Designing a minibinder for TATA-box-binding protein

This site on TATA-box-binding protein from spider mites (Tetranychidae) poses a problem of mixed chemistry. Its strands expose aliphatic and aromatic side chains among polar ones, while nearby loops carry lysines and arginines. A 72-residue binder with two main helices must cover the greasy patches without stranding polar groups. Every structure and binding outcome here is computed, not measured.

Target: MEISQSLDYDVVNIVSLWDIGKLTVIIDNTRRKKRYNAQVIRKGGGVFLVFASGKVVATGFKSVALPGSLLQEIYPEKDVIFKRVINITAHSFLPYGFNTTALIERYQDTTYKPEIYPAVYIRLHDVTLIYYTTGSIIVTGAKEKHHIDLALSEFCSRTASIKV

Starting binder: SDDEIIEIIQNKQEKFFPKFGPKANKLFGKSGGSLRSMPRSSKAFKSLRKVFNKLQEEFIENLVDLIEEDED

Modelled complex:
Amino acid sequence: MEISQSLDYDVVNIVSLWDIGKLTVIIDNTRRKKRYNAQVIRKGGGVFLVFASGKVVATGFKSVALPGSLLQEIYPEKDVIFKRVINITAHSFLPYGFNTTALIERYQDTTYKPEIYPAVYIRLHDVTLIYYTTGSIIVTGAKEKHHIDLALSEFCSRTASIKV
Amino acid sequence: SDDEIIEIIQNKQEKFFPKFGPKANKLFGKSGGSLRSMPRSSKAFKSLRKVFNKLQEEFIENLVDLIEEDED
């Protein structure tokens, strides 16, 4: 019997790091009170934070390919170098629920403050899994998609006996 | 430094989730409901995805504001 119990999920955000080489000038056209010397570029439905060092943080995208292509359009004369994924956030849906007390007892690294947050926070394999009592699951902190796969698979397997 | 900025972005992403619950409750509270009482229908979960997307947009704008903060 194949145990492929991981839920379907949607990647809802990928934060990625790029390098385009040191910049000679960062345009300081805004107010002088900046925490960091960086340019913000909004393009393709996401945001690029471009630093004088040549490091670029791309956020608000659902892929790595699109921000890479857009960066090459913005800086056609630069070598656009992918460095790493900083974070992947995924959203999934459970068609069933759990008793929250039973769920908390299944995991040691949980946080549940229902008066503040209607969710159970679970640390799994260096990612955070957030179960909402409405059936939604958010997985974040992943640096690779297979970390999401593993977290969801373990969650489903370990909680199979407490479904309601 | 650039490493400091990246760590701040990672930390802010990790702290985004405490804001999701209260904001979602506020949105559904206008209709007299809450996240805890919301049915597990596909309509309910589509609504939750919409709330998440809206909060993601707000997070991006807050991050932009951190970098580009204008003097008042």
């Amino acid at each position: 019997m194949e145990i492929s119990q991981s839920l379907d999920y949607d990647v809802v955000n990928i934060v990625s790091l790029w390098d385009i080489g040191k910049l000679t000038v960062i345009i300081d056209n805004t107010r002088r009170k900046k925490r960091y010397n960086a340019q913000v570029i909004r393009k393709g439905g996401g945001v690029f934070l471009v630093f004088a060092s040549g490091k670029v943080v791309a956020t608000g995208f659902k892929s790595v390919a699109l921000p890479g292509s857009l960066l090459q359009e913005i800086y056609p004369e630069k070598d656009v170098i992918f460095k790493r994924v900083i974070n992947i956030t995924a959203h999934s849906f459970l068609p069933y629920g759990f008793n929250t007390t039973a769920l908390i007892e299944r995991y040691q690294d949980t946080t549940y403050k229902p008066e503040i947050y209607p969710a159970v926070y679970i640390r799994l394999h260096d990612v955070t899994l957030i179960y909402y009592t409405t059936g939604s699951i958010i997985v974040t902190g992943a640096k690779e998609k297979h970390h999401i796969d593993l977290a969801l698979s373990e969650f489903c397997s370990r909680t199979a006996s407490i479904k309601v | 430094s650039d490493d400091e900025i990246i760590e701040i972005i990672q930390n802010k992403q990790e702290k985004f989730f405490p804001k999701f619950g209260p904001k979602a409750n506020k949105l559904f509270g206008k209709s007299g409901g809450s996240l805890r009482s919301m049915p597990r229908s596909s309509k309910a979960f589509k609504s939750l995805r919409k709330v998440f997307n809206k909060l993601q947009e707000e997070f991006i704008e807050n991050l932009v504001d951190l970098i580009e903060e204008d003097e008042d």

Each trial makes substitutions in the incumbent, the best binder so far. Residues belong to the binder unless marked as the target's.

Q: What's the binding verdict on glycine 21 to tryptophan, glutamate 61 to threonine and aspartate 72 to glutamine?

A: Unfavorable: weaker predicted binding, so the incumbent stays. Gly21 grazes target Pro118, Glu61 pairs with target Arg42, and Asp72 has no lasting partner. The variant cannot be placed reliably, so crowding by tryptophan and loss of the salt bridge are only guesses.

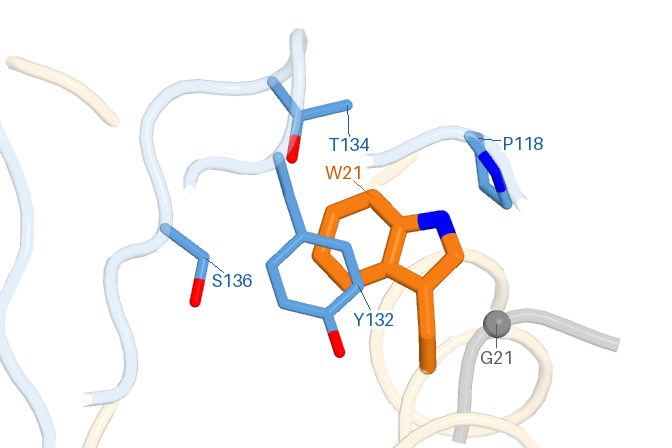
Glycine 21 to tryptophan near target Pro118 and Tyr132, with the old side chain gray, the new one orange and target residues blue. Dashes in these pictures mark polar contacts in a single prediction; some don't hold up in repeat predictions, and the text doesn't count them.

Q: What consequence do arginine 40 to aspartate and phenylalanine 45 to leucine have for binding?

A: Essentially none is predicted, and neither is kept. Loop position 40 loses its hydrogen bond to the backbone of target Tyr96. On the second helix, Leu45 retains target Phe93 but not Gly135. The binder shifts, and new contacts, including Leu35 against target Phe93, may compensate.

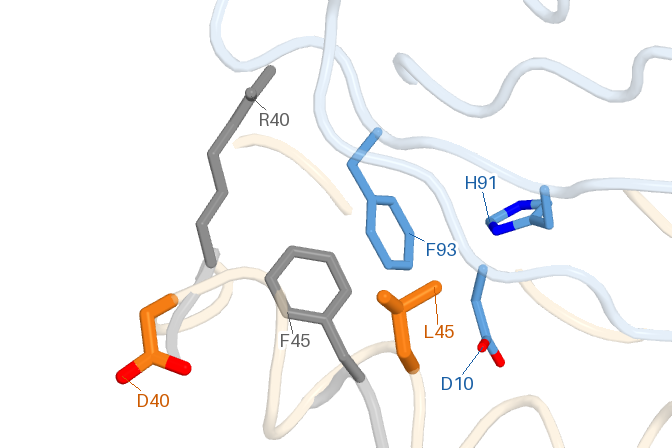
Arginine 40 to aspartate and phenylalanine 45 to leucine near target Asp10, His91 and Phe93, with the old binder laid onto the new pose.

Q: Does the variant with glutamine 56 to histidine and leucine 66 to aspartate gain or lose affinity?

A: Neither; predicted affinity is about unchanged, and the incumbent stands. On the second helix, Gln56 rests against target Asn13 and Leu66 only brushes target Arg35. The variant's placement is too uncertain to explain the tie.

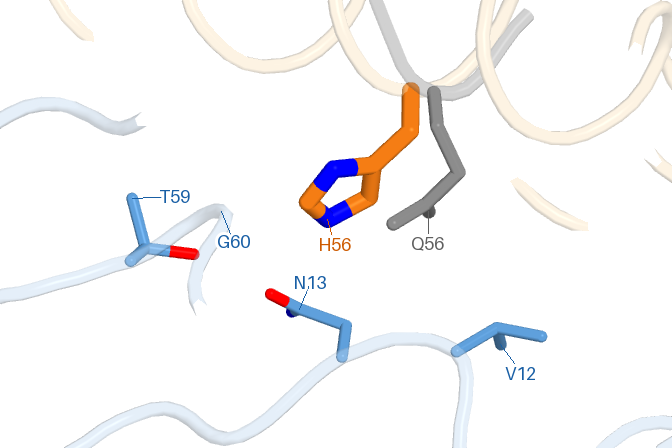
Glutamine 56 to histidine near target Val12 and Asn13.

Q: What would you expect from arginine 49 to histidine and glutamate 71 to aspartate?

A: Expect roughly unchanged binding, and the same incumbent. Arg49 forms a salt bridge with target Asp10 and a hydrogen bond with target His91; histidine keeps neither. The shorter Asp71 loses the salt bridge to target Arg32. These pairs seem dispensable here, perhaps because water competes for charged groups, though contacts gained elsewhere may also compensate.

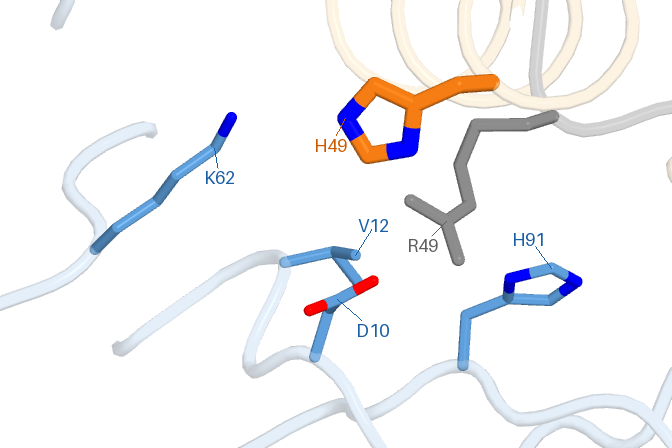
Arginine 49 to histidine near target Asp10 and His91.

Q: What's the verdict on valine 64 to glutamate, isoleucine 67 to tyrosine and glutamate 71 to tyrosine?

A: Indifferent: no real change in predicted binding, and nothing carries forward. Val64 covers target Val40, Arg42 and Val47, Ile67 meets target Tyr36 and Val40, and Glu71 pairs with target Arg32. Without a dependable model of the variant complex, the tie is weak evidence of tolerance.

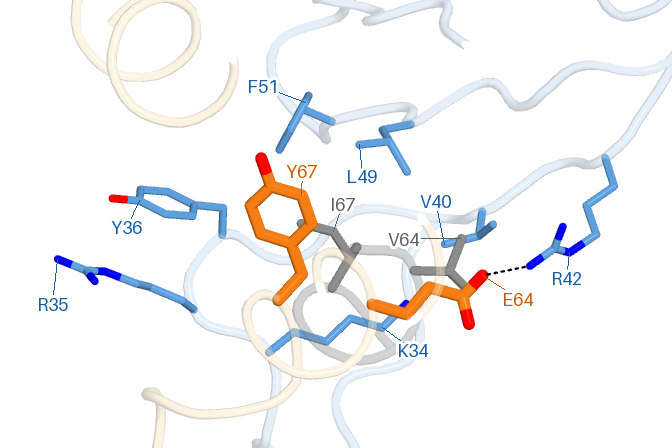
Valine 64 to glutamate and isoleucine 67 to tyrosine near target Tyr36, Val40 and Arg42.

Q: What consequence do aspartate 3 to tryptophan, isoleucine 5 to leucine and leucine 63 to asparagine have?

A: Predicted binding becomes weaker, and all are dropped. Early in the first helix, Asp3 pairs with target Lys55 and Ile5 lies against target Tyr36 and Phe51. Leu63 skims target Thr59. The new arrangement is uncertain, leaving the cause unresolved.

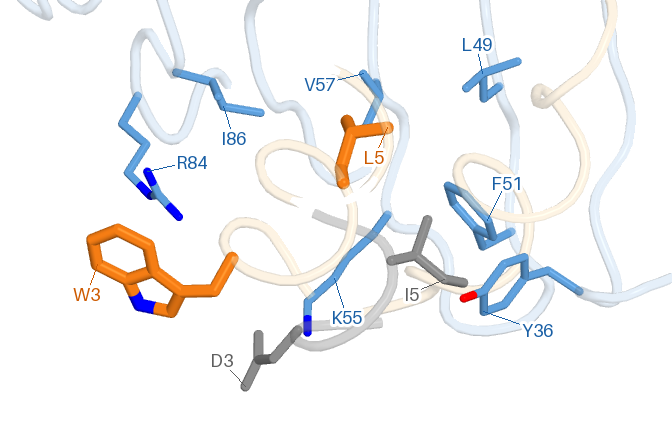
Isoleucine 5 to leucine and aspartate 3 to tryptophan near target Phe51 and Lys55, with the variant laid onto the earlier pose.

Q: Does the variant with proline 18 to tryptophan, leucine 48 to tyrosine and isoleucine 67 to valine gain or lose affinity?

A: It gains predicted affinity and becomes the incumbent. Trp18 keeps target Tyr117 and adds Tyr121. Where Leu48 hardly reaches target Ser136, tyrosine hydrogen-bonds to it and lies against target His91 and Phe93, plausibly suiting a patch both aromatic and polar. Val67 trades target Tyr36 and Val40 for Ala38, Leu49 and Phe51. The credit cannot be divided.

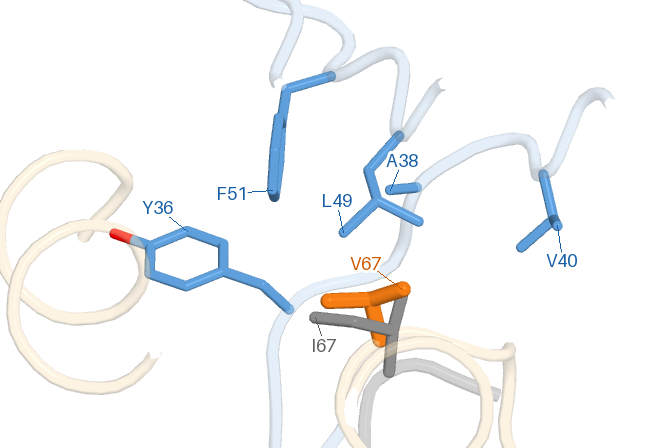
Isoleucine 67 to valine near target Ala38, Leu49 and Phe51.

Q: What would you expect from asparagine 25 to glutamine, leucine 35 to methionine and arginine 40 to histidine?

A: Expect about the same binding, so none is adopted. Position 25 still touches target Pro118. Met35 preserves contact with target Phe93 and adds a backbone hydrogen bond to target Thr134. His40 gives up the incumbent arginine's contacts with target Asp10 and Phe93. Gain and loss may cancel.

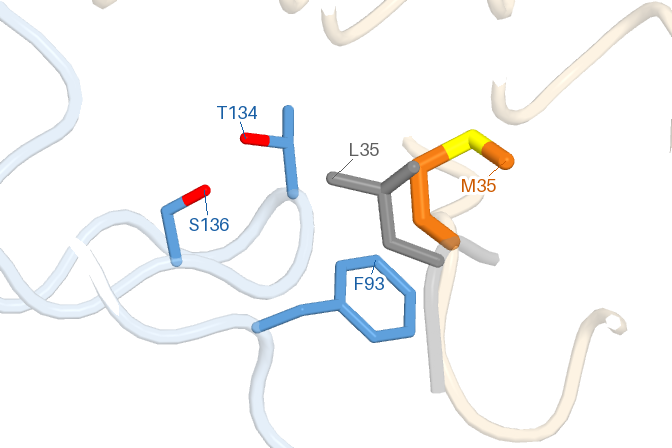
Leucine 35 to methionine near target Phe93 and Thr134.

Q: What's the verdict on glutamate 14 to glutamine and tryptophan 18 to alanine?

A: Unfavorable: binding is predicted to weaken, and the incumbent holds. Position 14 loses only a glancing contact with target Thr128. Ala18 still meets target Tyr117 but not Tyr121. A lone methyl group may cover too little of this aromatic patch, although that substitution is not tested alone.

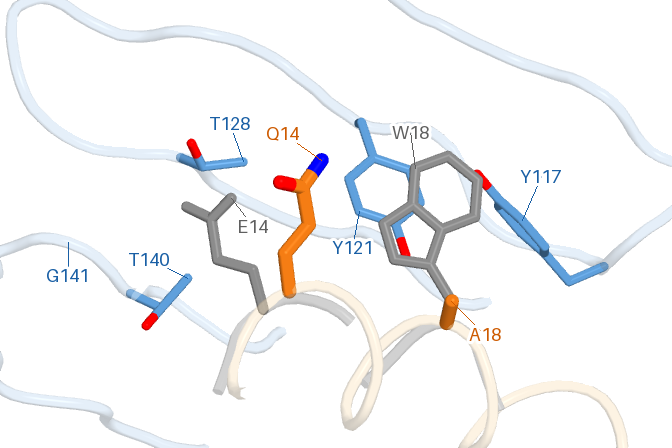
Tryptophan 18 to alanine and glutamate 14 to glutamine near target Tyr117, Tyr121 and Thr128.

Q: What consequence do asparagine 25 to valine and phenylalanine 45 to leucine have?

A: Modelled binding becomes weaker; both are discarded. Asn25 sits against target Pro118 and Phe45 against target Phe93, but their replacements cannot be located with confidence. Leu45 appeared in an earlier tie, which casts some suspicion on valine, a poor helix former, though the background differs.

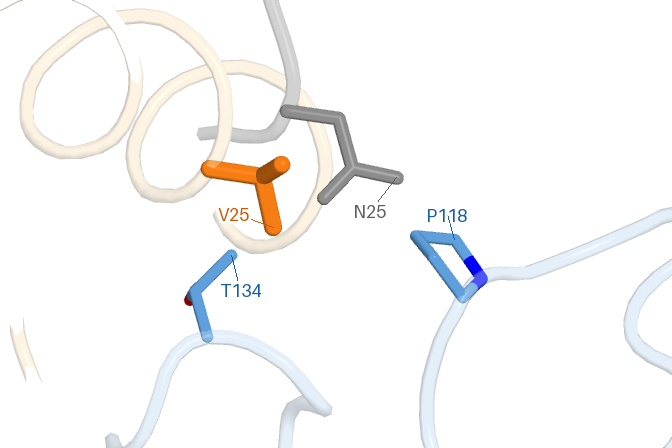
Asparagine 25 to valine near target Pro118 and Thr134.

Q: Does the variant with isoleucine 5 to valine and arginine 36 to phenylalanine gain or lose affinity?

A: It gains predicted affinity, and both carry forward. Val5 keeps target Phe51 but releases Tyr36. In the loop, Arg36 lies along target Pro95, Tyr96 and Gly97, whereas phenylalanine reaches target Leu94, Tyr96, Gly97, Tyr131, Thr133 and Gly135. An uncharged ring plausibly suits this largely nonpolar niche, though Val5 may contribute.

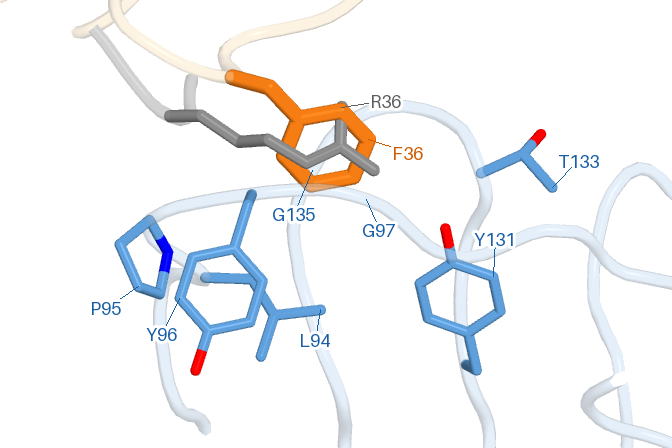
Arginine 36 to phenylalanine near target Leu94, Tyr96 and Tyr131.

Q: What would you expect from aspartate 2 to valine and phenylalanine 16 to methionine?

A: Expect stronger binding, probably; this is the new incumbent. Val2 sacrifices the salt bridge to target Lys55 but still leans on that residue and adds target Phe51. Met16 loses a marginal contact with target Ile138. Ile6 and Ile9 gain target Val57 and Thr59, respectively, suggesting a better-seated first helix.

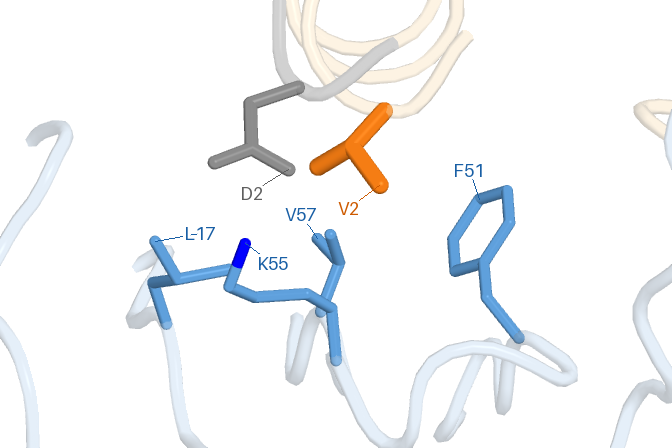
Aspartate 2 to valine near target Phe51 and Lys55, with the old binder laid onto the new pose.

Q: What's the verdict on phenylalanine 52 to serine and aspartate 70 to glutamate?

A: Unfavorable: weaker computed binding, so neither is retained. Phe52, on the second helix, spans target Val12, His91 and Ile138; serine only grazes Val12. Glu70 exchanges a salt bridge with target Arg35 for contact with target Arg32, and the binder shifts. Uncovering the hydrophobic strand surface is the likelier cost.

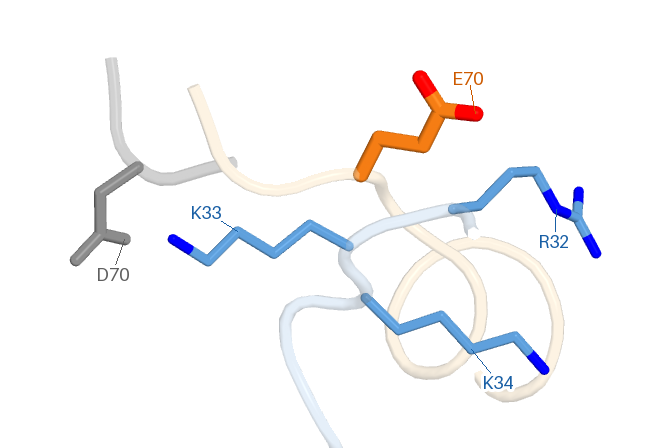
Aspartate 70 to glutamate near target Arg32, Lys33 and Lys34, with the old binder laid onto the new pose.

Q: What consequence do serine 1 to glycine, alanine 24 to glutamate and isoleucine 60 to leucine have?

A: Predicted binding becomes much weaker, and the incumbent remains. Position 1 stays peripheral. Ala24 touches target Thr134, and glutamate adds hydrogen bonds to target Thr134 and Ser136. Leu60 extends from target Gly60 to Val47 and Thr59. These gains do not explain the drop. Partly burying a charge may be costly, and Tyr48 stops resting on target Ser136.

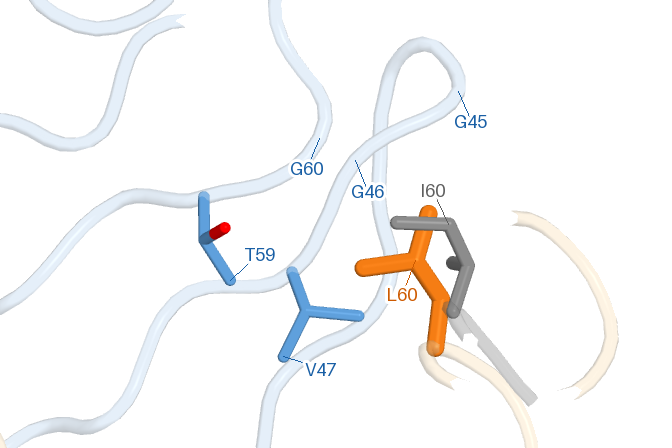
Isoleucine 60 to leucine near target Val47, Thr59 and Gly60.

Q: Does the variant with glycine 21 to valine and valine 67 to glutamine gain or lose affinity?

A: It loses a great deal of predicted affinity and is set aside. Gly21's backbone hydrogen bond to target Tyr117 disappears as valine meets target Tyr132, and Phe17 loses its backbone bond to that tyrosine. Gln67 leaves target Ala38 and Val40 and hydrogen-bonds to target Arg32. Crowding at 21 or lost nonpolar cover at 67 could be responsible.

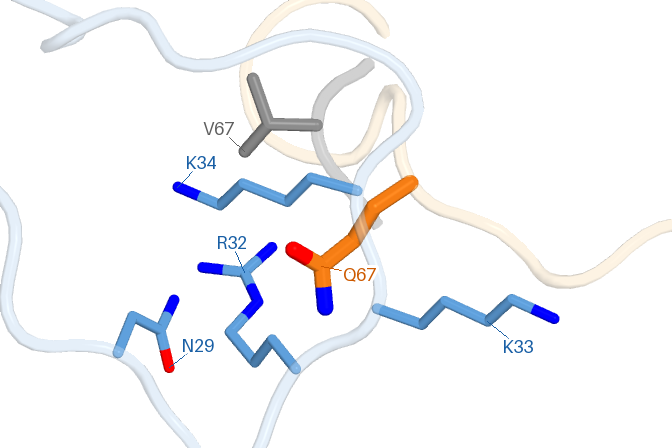
Valine 67 to glutamine near target Arg32 and Lys34, with the old binder laid onto the new pose.

Q: What would you expect from lysine 19 to leucine, phenylalanine 20 to methionine and phenylalanine 45 to asparagine?

A: Expect much weaker binding; the incumbent is kept. Leu19 loses a faint contact with target Tyr117, and Met20 abandons target His91 and Tyr132. Asn45 still meets target Phe93, but with a small polar amide. The binder shifts, perhaps because both rings help hold it against the target's aromatics.

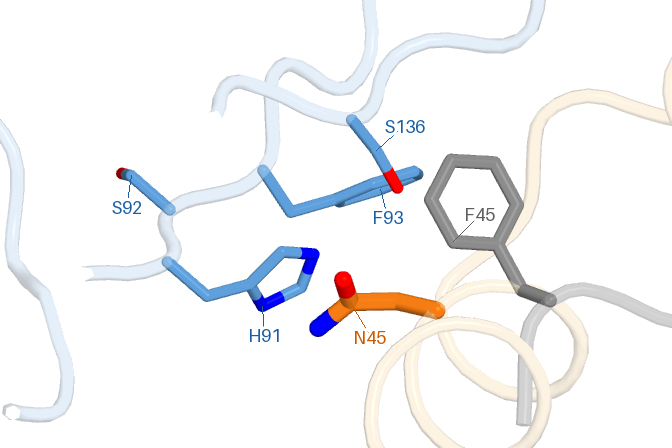
Phenylalanine 45 to asparagine near target His91 and Phe93, with the old binder laid onto the new pose.

Q: What's the verdict on isoleucine 6 to leucine, tryptophan 18 to valine and aspartate 70 to glutamate?

A: Favorable: stronger predicted binding, and all are kept. Leu6 retains target Val57 and Ile86. Val18 still rests on target Tyr117 without tryptophan's backbone hydrogen bond, so a large ring is not required. Glu70 again moves from target Arg35 to Arg32, which further implicates Ser52 in the earlier loss. Nearby, Ile9 gains target Val15 and Gln13 bonds to target Asn87, but no single cause stands out.

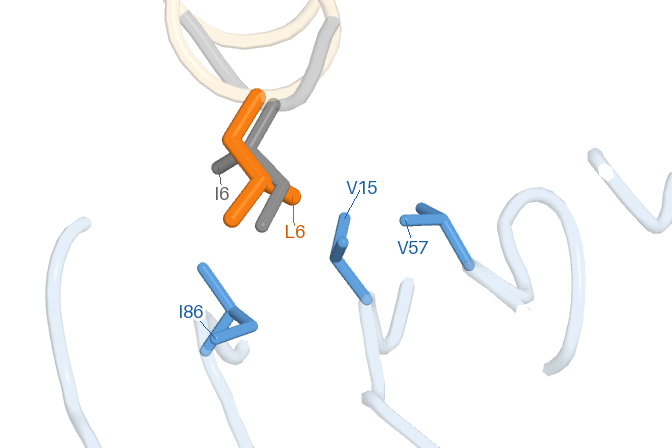
Isoleucine 6 to leucine near target Val15, Val57 and Ile86.

This last variant is the best overall, with a confidently modelled interface and far stronger predicted binding than the start.

Final binder: SVDEVLEIIQNKQEKMFVKFGPKANKLFGKSGGSLFSMPRSSKAFKSYRKVFNKLQEEFIENLVDLVEEEED

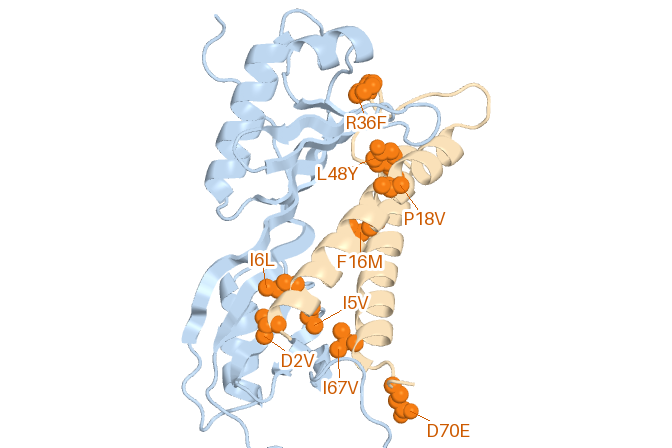
The final complex, with the target pale blue, the binder pale orange and side chains that differ from the start as orange spheres.

The predictions favor aromatic side chains at the heart of the interface: Phe17 on target Ile130 and Ile138, Phe20 on target His91 and Tyr132, Phe36 beside target Leu94 and Tyr96, Phe45 on target Phe93, and Phe52 across target Val12 and Ile138. Tyr48 adds a hydroxyl for target Thr134 and Ser136. Modest aliphatic residues suit positions 2, 5 and 6 over target Phe51, Val57 and Ile86, position 18 beside target Tyr117, and positions 64 and 67 over target Val40.

Because substitutions come in groups, the cautions are inferences. The predictions disfavor bulk at Gly21, a charge at Ala24, alanine at 18, loss of the ring at 20, and polar replacements at 45, 52 and 67. Several salt bridges appear negotiable, and extra hydrogen bonds do not guarantee a gain. In these models, the target mainly rewards well-fitted nonpolar and aromatic cover.